# Antibody Fv design against a transglycosylase SLT domain-containing protein

Target sequence: MGITPAYGYNPNIESYKLYAHMKLLNDKQYRCLVTLWNLESKWNPKADNPKSSAYGIPQLLNMSETNPYKQIDLGIKYITYHKIYKGDMCKALERHKKVGHY

Starting Fv, numbered sequentially along each chain: VH: QVQLVQSGAEVKKPGASVKVSCRASGYTFTDYDISWVRQAPGQGLEWMGWIIIKRRTTDYSQKLQGRVTMTTDTSTNTVYMELRTLQSDDTAVYYCARIKNGIDEDNYYSVLDVWGQGTTVTVSS VL: DVVMTQSPLSLPVTLGQPASISCRSSQSFDPEYDDPYLNWFQQGPGQSPRRLIYKASDRASGVPDRFSGSGSGTDFTLKISRVEAEDVGVYYCMQTLQKLRTFGGGTKVEIK

Predicted starting complex, target first:
């Protein structure tokens, strides 16, 4: 690790996923969220879309938050209060599979 | 009380630069970003760009790319907009307005909910 | 780029009568999933703009209920049910689609 870490490897990703799992406390919802944010950002808290204001793990618009755990909180909040998803991470994933975004 | 207070009017000659300040108060400075919008006399509103304060990054309109710079001073909760190589058609009122980062309580990307009072910049020879 | 087209450009109205302002977007929102990313701003003479409507239809704090917004897809409308003298000014729509922010050209409301 200290000599030549692999490009793009982030050893904290498992910690981010664990945090999300504890926030959801539901294995099906957790698995859907993990899949969704892997598609969006590969769980990279510094993922920066060059063509929009989408940023971070959840790829939310106008995201200026840099703390990965706060990004996760904001992403879960977005899905929770979304009028269609209503907290269903799997419904957000289904939208993404259909149209390429959630 | 949420407030954006801008610096005073400026008169400039073509080729000069202007730097307008926008001081925020009454809210947590890093919870919002700042956009700049200008309005030439008798004309509509033109989006210039914004600064993403926590990330210290900017996104400028393509028309102004290369001539505009936005910066912050977090110790004074202030954003600056500098426009270089001024021409007469840069004569306008310049407004700052805030953009909520992420989503608000209504699960919506709140934009331009609070505006500064405007700063008149006149460019004349 | 998303182009926002307002009509009319000038709208003379009689006090107490309704007024209607149209805003058309060159790109459509998905009305099933997306909140309408459409805002309305009011700018009185010599004043800063203020936000009037967000989410196409929700009034901002302190905005009288005579103002209402509607629409989806590409077509949006701001209505004033009974125009008052204080309503004079220029009204702007603005889109905040995920990739681009643009204003309409403005509609000037005047009392005739």
């Amino acid at each position: 690790m200290g000599i030549t870490p692999a490009y793009g490897y982030n050893p904290n990703i498992e910690s981010y996923k664990l945090y999300a799992h504890m926030k959801l406390l539901n294995d099906k919802q957790y698995r859907c969220l993990v899949t969704l944010w892997n598609l969006e950002s590969k769980w990279n808290p510094k993922a920066d879309n060059p063509k929009s204001s989408a940023y971070g793990i959840p790829q939310l618009l106008n995201m200026s938050e840099t703390n990965p755990y706060k990004q996760i909180d904001l992403g879960i909040k977005y899905i929770t209060y979304h009028k269609i998803y209503k907290g269903d991470m799997c419904k957000a994933l289904e939208r993404h599979k259909k149209v390429g975004h959630y | 009380q949420v407030q954006l207070v801008q610096s005073g009017a400026e008169v400039k000659k073509p080729g000069a630069s202007v730097k307008v300040s926008c001081r925020a108060s009454g809210y947590t400075f890093t919870d919002y970003d700042i956009s700049w919008v200008r309005q030439a006399p008798g004309q509509g509103l033109e989006w210039m760009g914004w600064i993403i304060i926590k990330r210290r990054t900017t996104d400028y309109s393509q028309k102004l790319q290369g001539r505009v710079t936005m910066t912050t001073d977090t110790s004074t909760n202030t954003v600056y907009m500098e426009l270089r190589t001024l021409q007469s058609d840069d004569t306008a009122v310049y407004y700052c307005a805030r953009i909520k980062n992420g989503i608000d309580e209504d699960n919506y990307y709140s934009v331009l909910d609070v505006w500064g009072q405007g700063t008149t910049v006149t460019v004349s020879s | 780029d998303v182009v926002m087209t307002q009509s009319p450009l000038s709208l003379p109205v009689t006090l107490g009568q309704p007024a209607s302002i149209s805003c058309r977007s060159s790109q459509s929102f998905d009305p099933e999933y997306d909140d309408p990313y459409l805002n309305w701003f009011q700018q009185g003479p010599g004043q800063s703009p203020r936000r009037l409507i967000y989410k196409a239809s929700d009034r901002a704090s302190g905005v009288p209920d005579r103002f209402s917004g509607s629409g989806s897809g590409t077509d949006f409308t701001l209505k004033i049910s009974r125009v008052e003298a204080e309503d004079v000014g220029v009204y702007y729509c603005m889109q905040t689609l995920q990739k681009l922010r643009t204003f309409g050209g403005g509609t000037k409301v005047e009392i005739k």

All structures and binding effects here are model predictions, and experiments might show something different.

## The CDR loops of both chains

Round 1 changes heavy aspartate 33 to glutamate (CDR-H1) and light arginine 101 to glutamate (CDR-L3). The variant underperforms the starting design in silico. Neither has a reliable pose on the target, so contacts cannot explain the difference.

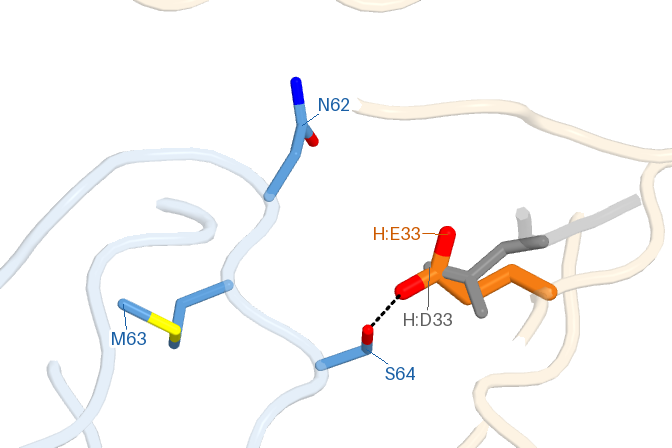
Heavy aspartate 33 to glutamate near target Asn62, Met63 and Ser64, with the old side chain gray, the new one orange and target residues blue. Throughout, dashed lines are the polar contacts of just the one model drawn; a bond that most other predictions lack is treated as absent in the text.

Round 2 takes heavy threonine 30 to methionine (CDR-H1) and heavy arginine 55 to proline (CDR-H2), and predicted affinity falls. Proline removes a charge and restricts the backbone, but with the placement still uncertain, the cause is unknown.

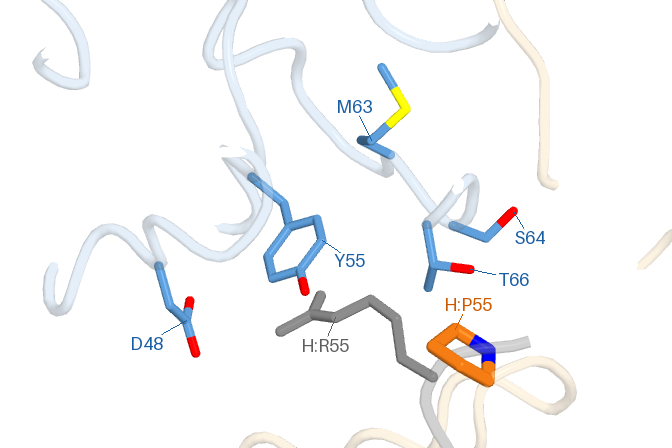
Heavy arginine 55 to proline, with target Asp48, Tyr55 and Ser64.

Round 3, heavy arginine 55 to threonine with heavy glycine 102 to aspartate (CDR-H3), is inferior by the score. Again no dependable pose emerges, and the starting design remains the incumbent.

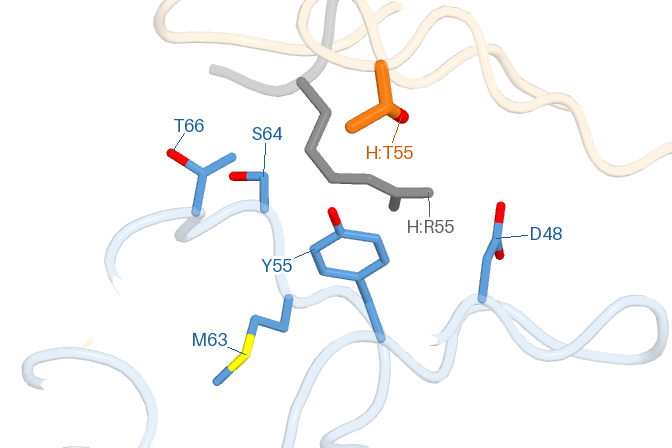
Heavy arginine 55 to threonine, with target Asp48, Tyr55 and Ser64.

Round 4 changes heavy glutamate 105 to arginine (CDR-H3) and light proline 36 to glutamine (CDR-L1). The pair outperforms the incumbent in silico and is carried forward. A defined pose now appears, with heavy Arg105 grazing target Tyr81, His82 and Lys83, and light Gln36 brushing target Tyr78. Such light contacts explain little. Losing the proline may let CDR-L1 settle against the target, but neither edit is tested alone.

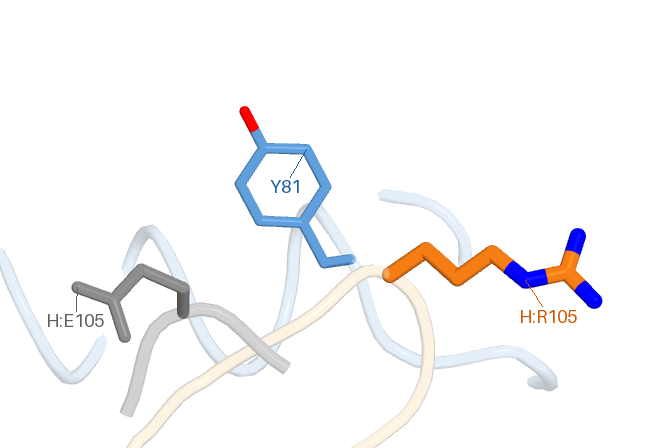
Heavy glutamate 105 to arginine beside target Tyr81, with the old binder superposed on the new pose.

## Around target Asp48 and the Leu60–Thr66 loop

Round 5 combines heavy arginine 55 to phenylalanine with light tyrosine 37 to serine (CDR-L1), and predicted affinity falls sharply. In the incumbent, heavy Arg55 forms a salt bridge with target Asp48, hydrogen-bonds to the Met63 backbone and lies against Tyr55, Ser64 and Thr66. Light Tyr37 rests on target Leu61. Phenylalanine can make neither polar bond and serine offers little surface to a leucine, so either edit could explain why the pose becomes uncertain.

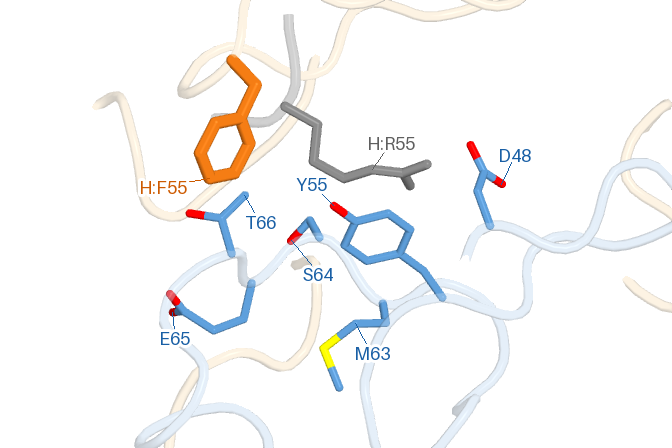
Heavy arginine 55 to phenylalanine, superposed on the earlier pose, with target Asp48, Tyr55 and Met63.

In round 6, heavy arginine 55 to glutamate and light aspartate 35 to glutamate (CDR-L1) are predicted to destabilize the complex greatly. No reliable pose remains. Heavy Glu55 would face target Asp48 with a like charge, a plausible penalty. The light edit keeps its charge, although the longer side chain could disturb the salt bridge that light Asp35 makes with target Lys83.

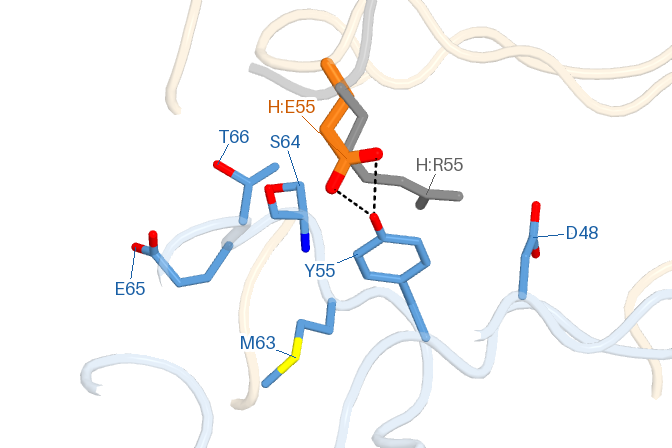
Heavy arginine 55 to glutamate, with target Asp48, Tyr55 and Glu65.

Round 7 changes heavy tyrosine 108 to histidine (CDR-H3) and light tyrosine 37 to arginine. The result is far inferior by the score. Heavy Tyr108 had nestled against target Leu60, Leu61, Asn62 and Tyr78 and hydrogen-bonded to the Asn62 backbone, while light Tyr37 also covered target Leu61. Two more polar side chains probably suit this largely hydrophobic patch poorly, and the placement is no longer clear.

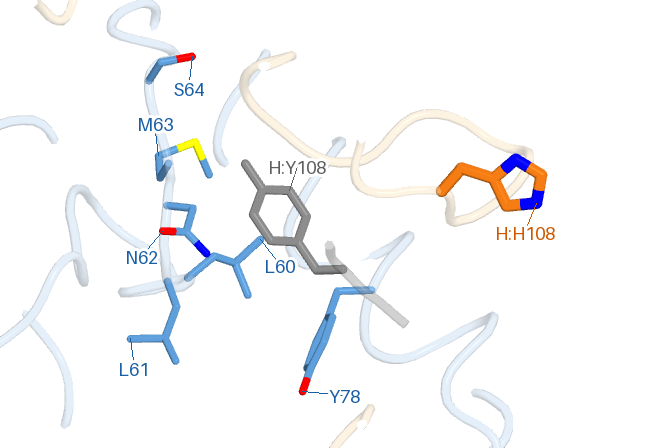
Heavy tyrosine 108 to histidine, superposed on the earlier pose, with target Leu60, Leu61, Asn62 and Tyr78.

## CDR-L3 and the surface around target His82

With round 8, heavy arginine 105 to aspartate and light arginine 101 to tyrosine, predicted affinity falls. The pose turns uncertain. Heavy Arg105 made only glancing contacts, whereas light Arg101 hydrogen-bonded to target Asn62. A rigid ring may be unable to reproduce that bond, though the heavy edit could also contribute.

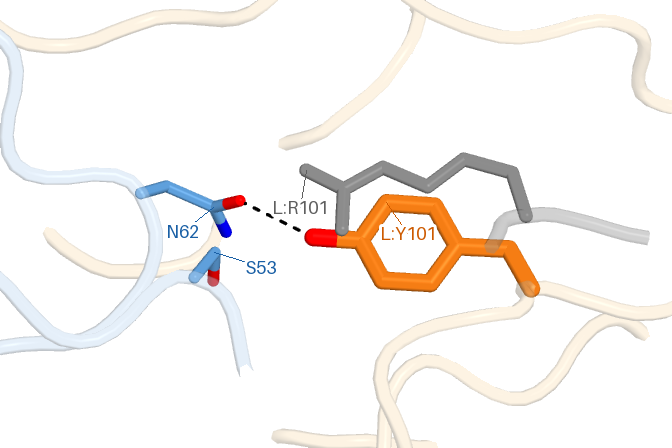
Light arginine 101 to tyrosine, with target Ser53 and Asn62.

Round 9 pairs heavy arginine 105 to tryptophan with light lysine 99 to glutamine (CDR-L3) and underperforms heavily in silico, without a settled pose. Light Lys99 had lain against target Ser52, and glutamine is shorter and uncharged. Tryptophan may also be too bulky beside target Tyr81. The two effects cannot be separated.

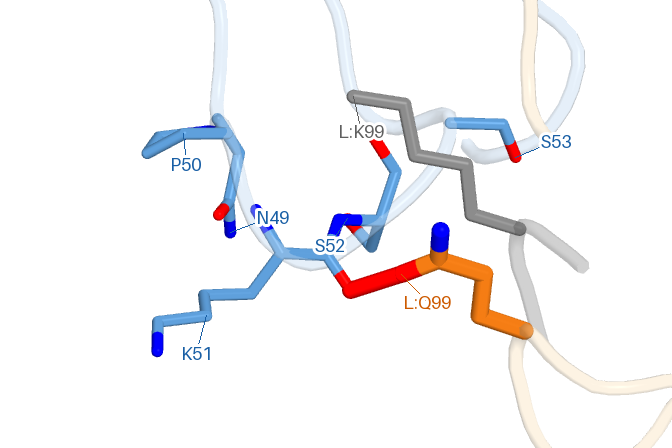
Light lysine 99 to glutamine, with target Pro50, Lys51 and Ser52.

Round 10 repeats heavy arginine 105 to tryptophan, now with light tyrosine 33 to glutamate (CDR-L1). Predicted affinity falls steeply, and the model cannot place the variant reliably. Light Tyr33 had sat among target His82, Ile84, Tyr85 and Arg95. Glutamate might pair with that arginine but lacks a ring's broad surface. The tryptophan, shared with round 9, is also a suspect.

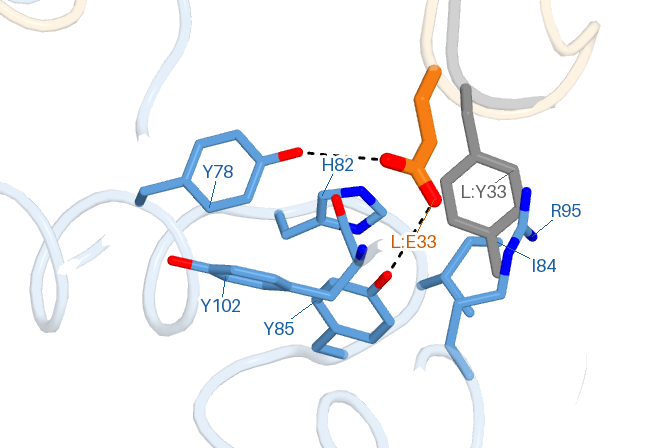
Light tyrosine 33 to glutamate, with target His82, Ile84, Tyr85 and Arg95.

Round 11, light tyrosine 33 to arginine plus light threonine 96 to arginine (CDR-L3), is predicted to destabilize the complex. Its pose is unresolved. Light Thr96 had only skimmed target Asn62, and arginine may crowd that spot. Both charges have now been tried at light 33, always alongside another edit, and the results suggest that the ring matters more than charge.

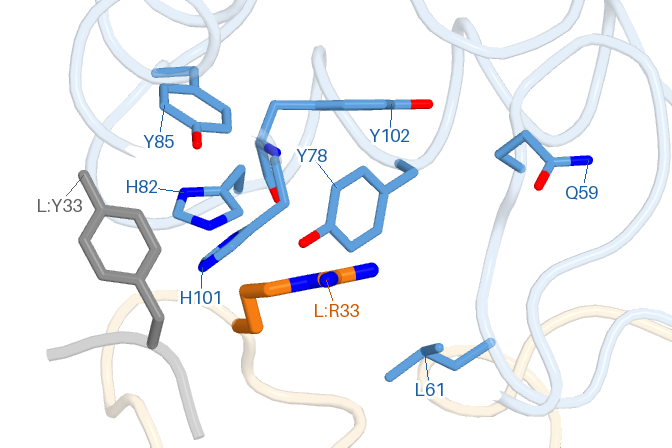
Light tyrosine 33 to arginine, with target Tyr78, His82 and Tyr85.

Round 12 changes heavy isoleucine 99 to threonine (CDR-H3) and light arginine 101 to lysine. This variant is superior by the score and becomes the incumbent. Heavy 99 has no persistent target contact before or after, and light Lys101 keeps the hydrogen bond to target Asn62.

The differences lie elsewhere. Heavy Asn101 now meets target Ser64, the light Thr96 backbone hydrogen-bonds to target Asn62, and light Lys99 bonds to the target Pro50 backbone. Heavy Ser110 loses its contact with target Asn62. The loops appear to reseat, through either edit or both.

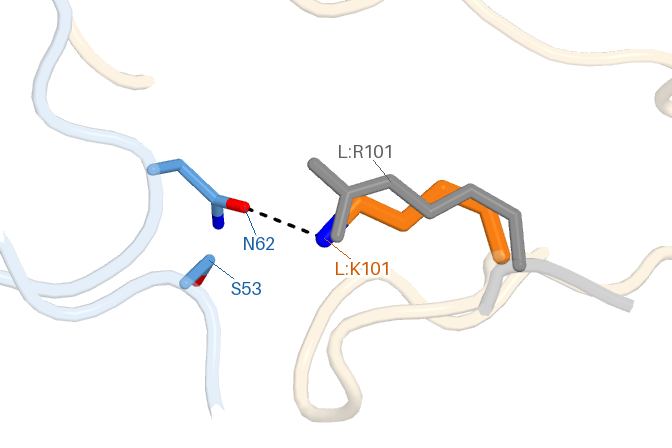
Light arginine 101 to lysine, with target Ser53 and Asn62.

In round 13, light tyrosine 37 to phenylalanine and light lysine 99 to glycine are predicted to destabilize the complex severely. No dependable pose survives. Phenylalanine retains a ring that could cover target Leu61, whereas glycine removes the side chain that reached target Pro50 and Ser52. That makes glycine the likelier cause, although the missing hydroxyl may matter too.

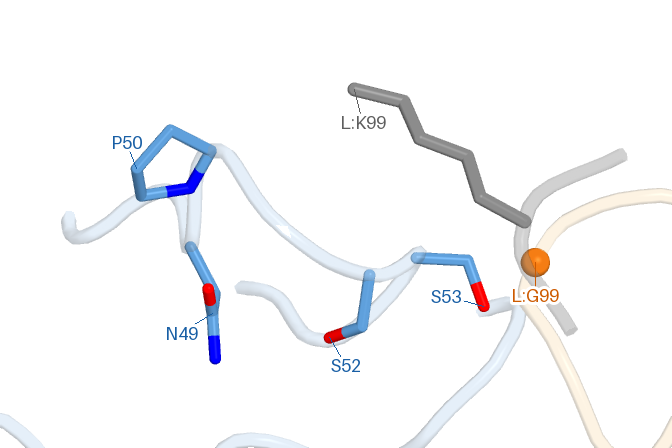
Light lysine 99 to glycine, with target Pro50 and Ser52.

## The heavy chain at target Ser64 and the Leu74–Tyr81 helix

Round 14 introduces heavy aspartate 33 to glutamate and heavy tyrosine 108 to aspartate, and underperforms in silico. Heavy Glu33 preserves the hydrogen bond to target Ser64 and adds packing there. Heavy Tyr108 makes no consistent target contact in this incumbent, and neither does aspartate. The contacts do not account for the drop.

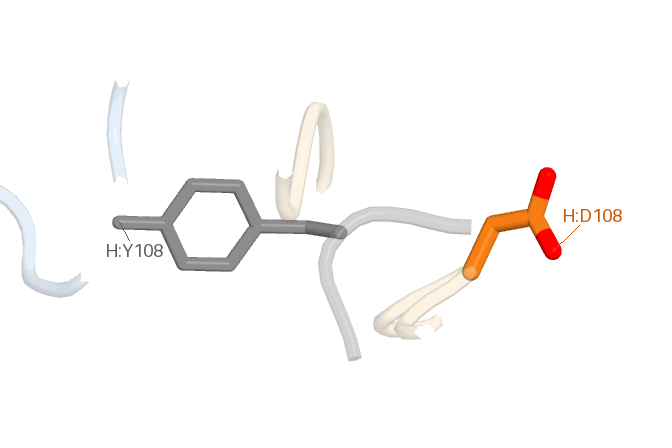
Heavy tyrosine 108 to aspartate, with the old binder superposed on the new pose and no target residue near enough to draw.

Round 15 changes heavy lysine 100 to glycine (CDR-H3) and heavy arginine 105 to glutamate. Predicted affinity rises substantially, and both edits are kept. Heavy Lys100 had no lasting target contact, and Gly100 just brushes target Asn62. Heavy Glu105, the starting residue restored, leans on target Tyr81 as arginine did.

Heavy Asn101 trades its earlier hydrogen bond to target Ser64 for one between their backbones. Heavy Tyr108 gains packing on target Leu74, and light Gln36 on target Tyr78. Meanwhile, heavy Ile52 leaves target Ser64, and heavy Arg55 loses its bond to the target Met63 backbone. Glycine may let CDR-H3 fit more closely, and less positive charge may suit a surface bearing target Lys77 and Lys83, but neither effect is isolated.

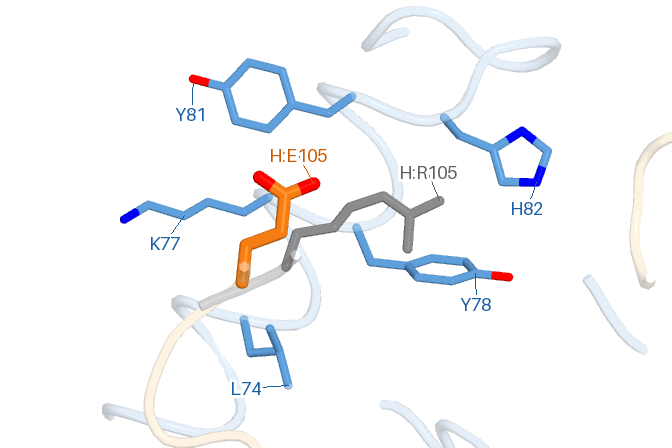
Heavy arginine 105 to glutamate, with target Lys77, Tyr78 and Tyr81.

## The whole interface

The round 15 design is the best overall, with a confidently modelled interface, and it far outperforms the start in silico. It differs from the start by heavy Thr99, heavy Gly100, light Gln36 and light Lys101.

Final Fv: VH: QVQLVQSGAEVKKPGASVKVSCRASGYTFTDYDISWVRQAPGQGLEWMGWIIIKRRTTDYSQKLQGRVTMTTDTSTNTVYMELRTLQSDDTAVYYCARTGNGIDEDNYYSVLDVWGQGTTVTVSS VL: DVVMTQSPLSLPVTLGQPASISCRSSQSFDPEYDDQYLNWFQQGPGQSPRRLIYKASDRASGVPDRFSGSGSGTDFTLKISRVEAEDVGVYYCMQTLQKLKTFGGGTKVEIK

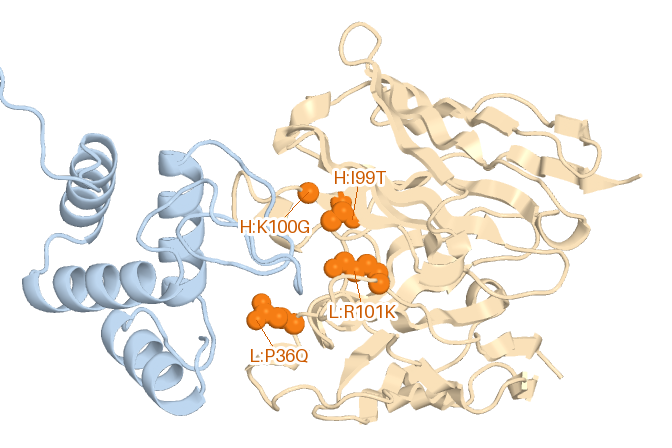
The final complex, with the target pale blue, the binder pale orange and side chains that differ from the start as orange spheres.

The predictions favor aromatic rings on the target's hydrophobic patches: heavy Tyr108 on Leu61, Met63, Leu74 and Tyr78, light Tyr37 on Leu61, and light Tyr33 among His82, Ile84, Tyr85 and Arg95. They also favor complementary charges. Heavy Arg55 and Lys54 pair with target Asp48 and Glu65, light Glu32 and Asp35 with target Lys83, and light Asp30 with target Arg95.

Elsewhere, the modelled interface relies on well-placed hydrogen bonds. Light Lys101 and the light Thr96 backbone engage target Asn62, while heavy Asp33 and the heavy Asn101 backbone engage target Ser64. Light Lys99 reaches the target Pro50 backbone, and light Gln36 reaches target Tyr78.

The predictions disfavor replacing heavy Arg55, light Lys99 or the three tyrosines, and placing tryptophan at heavy 105. Because every round pairs two edits, these preferences remain inferences.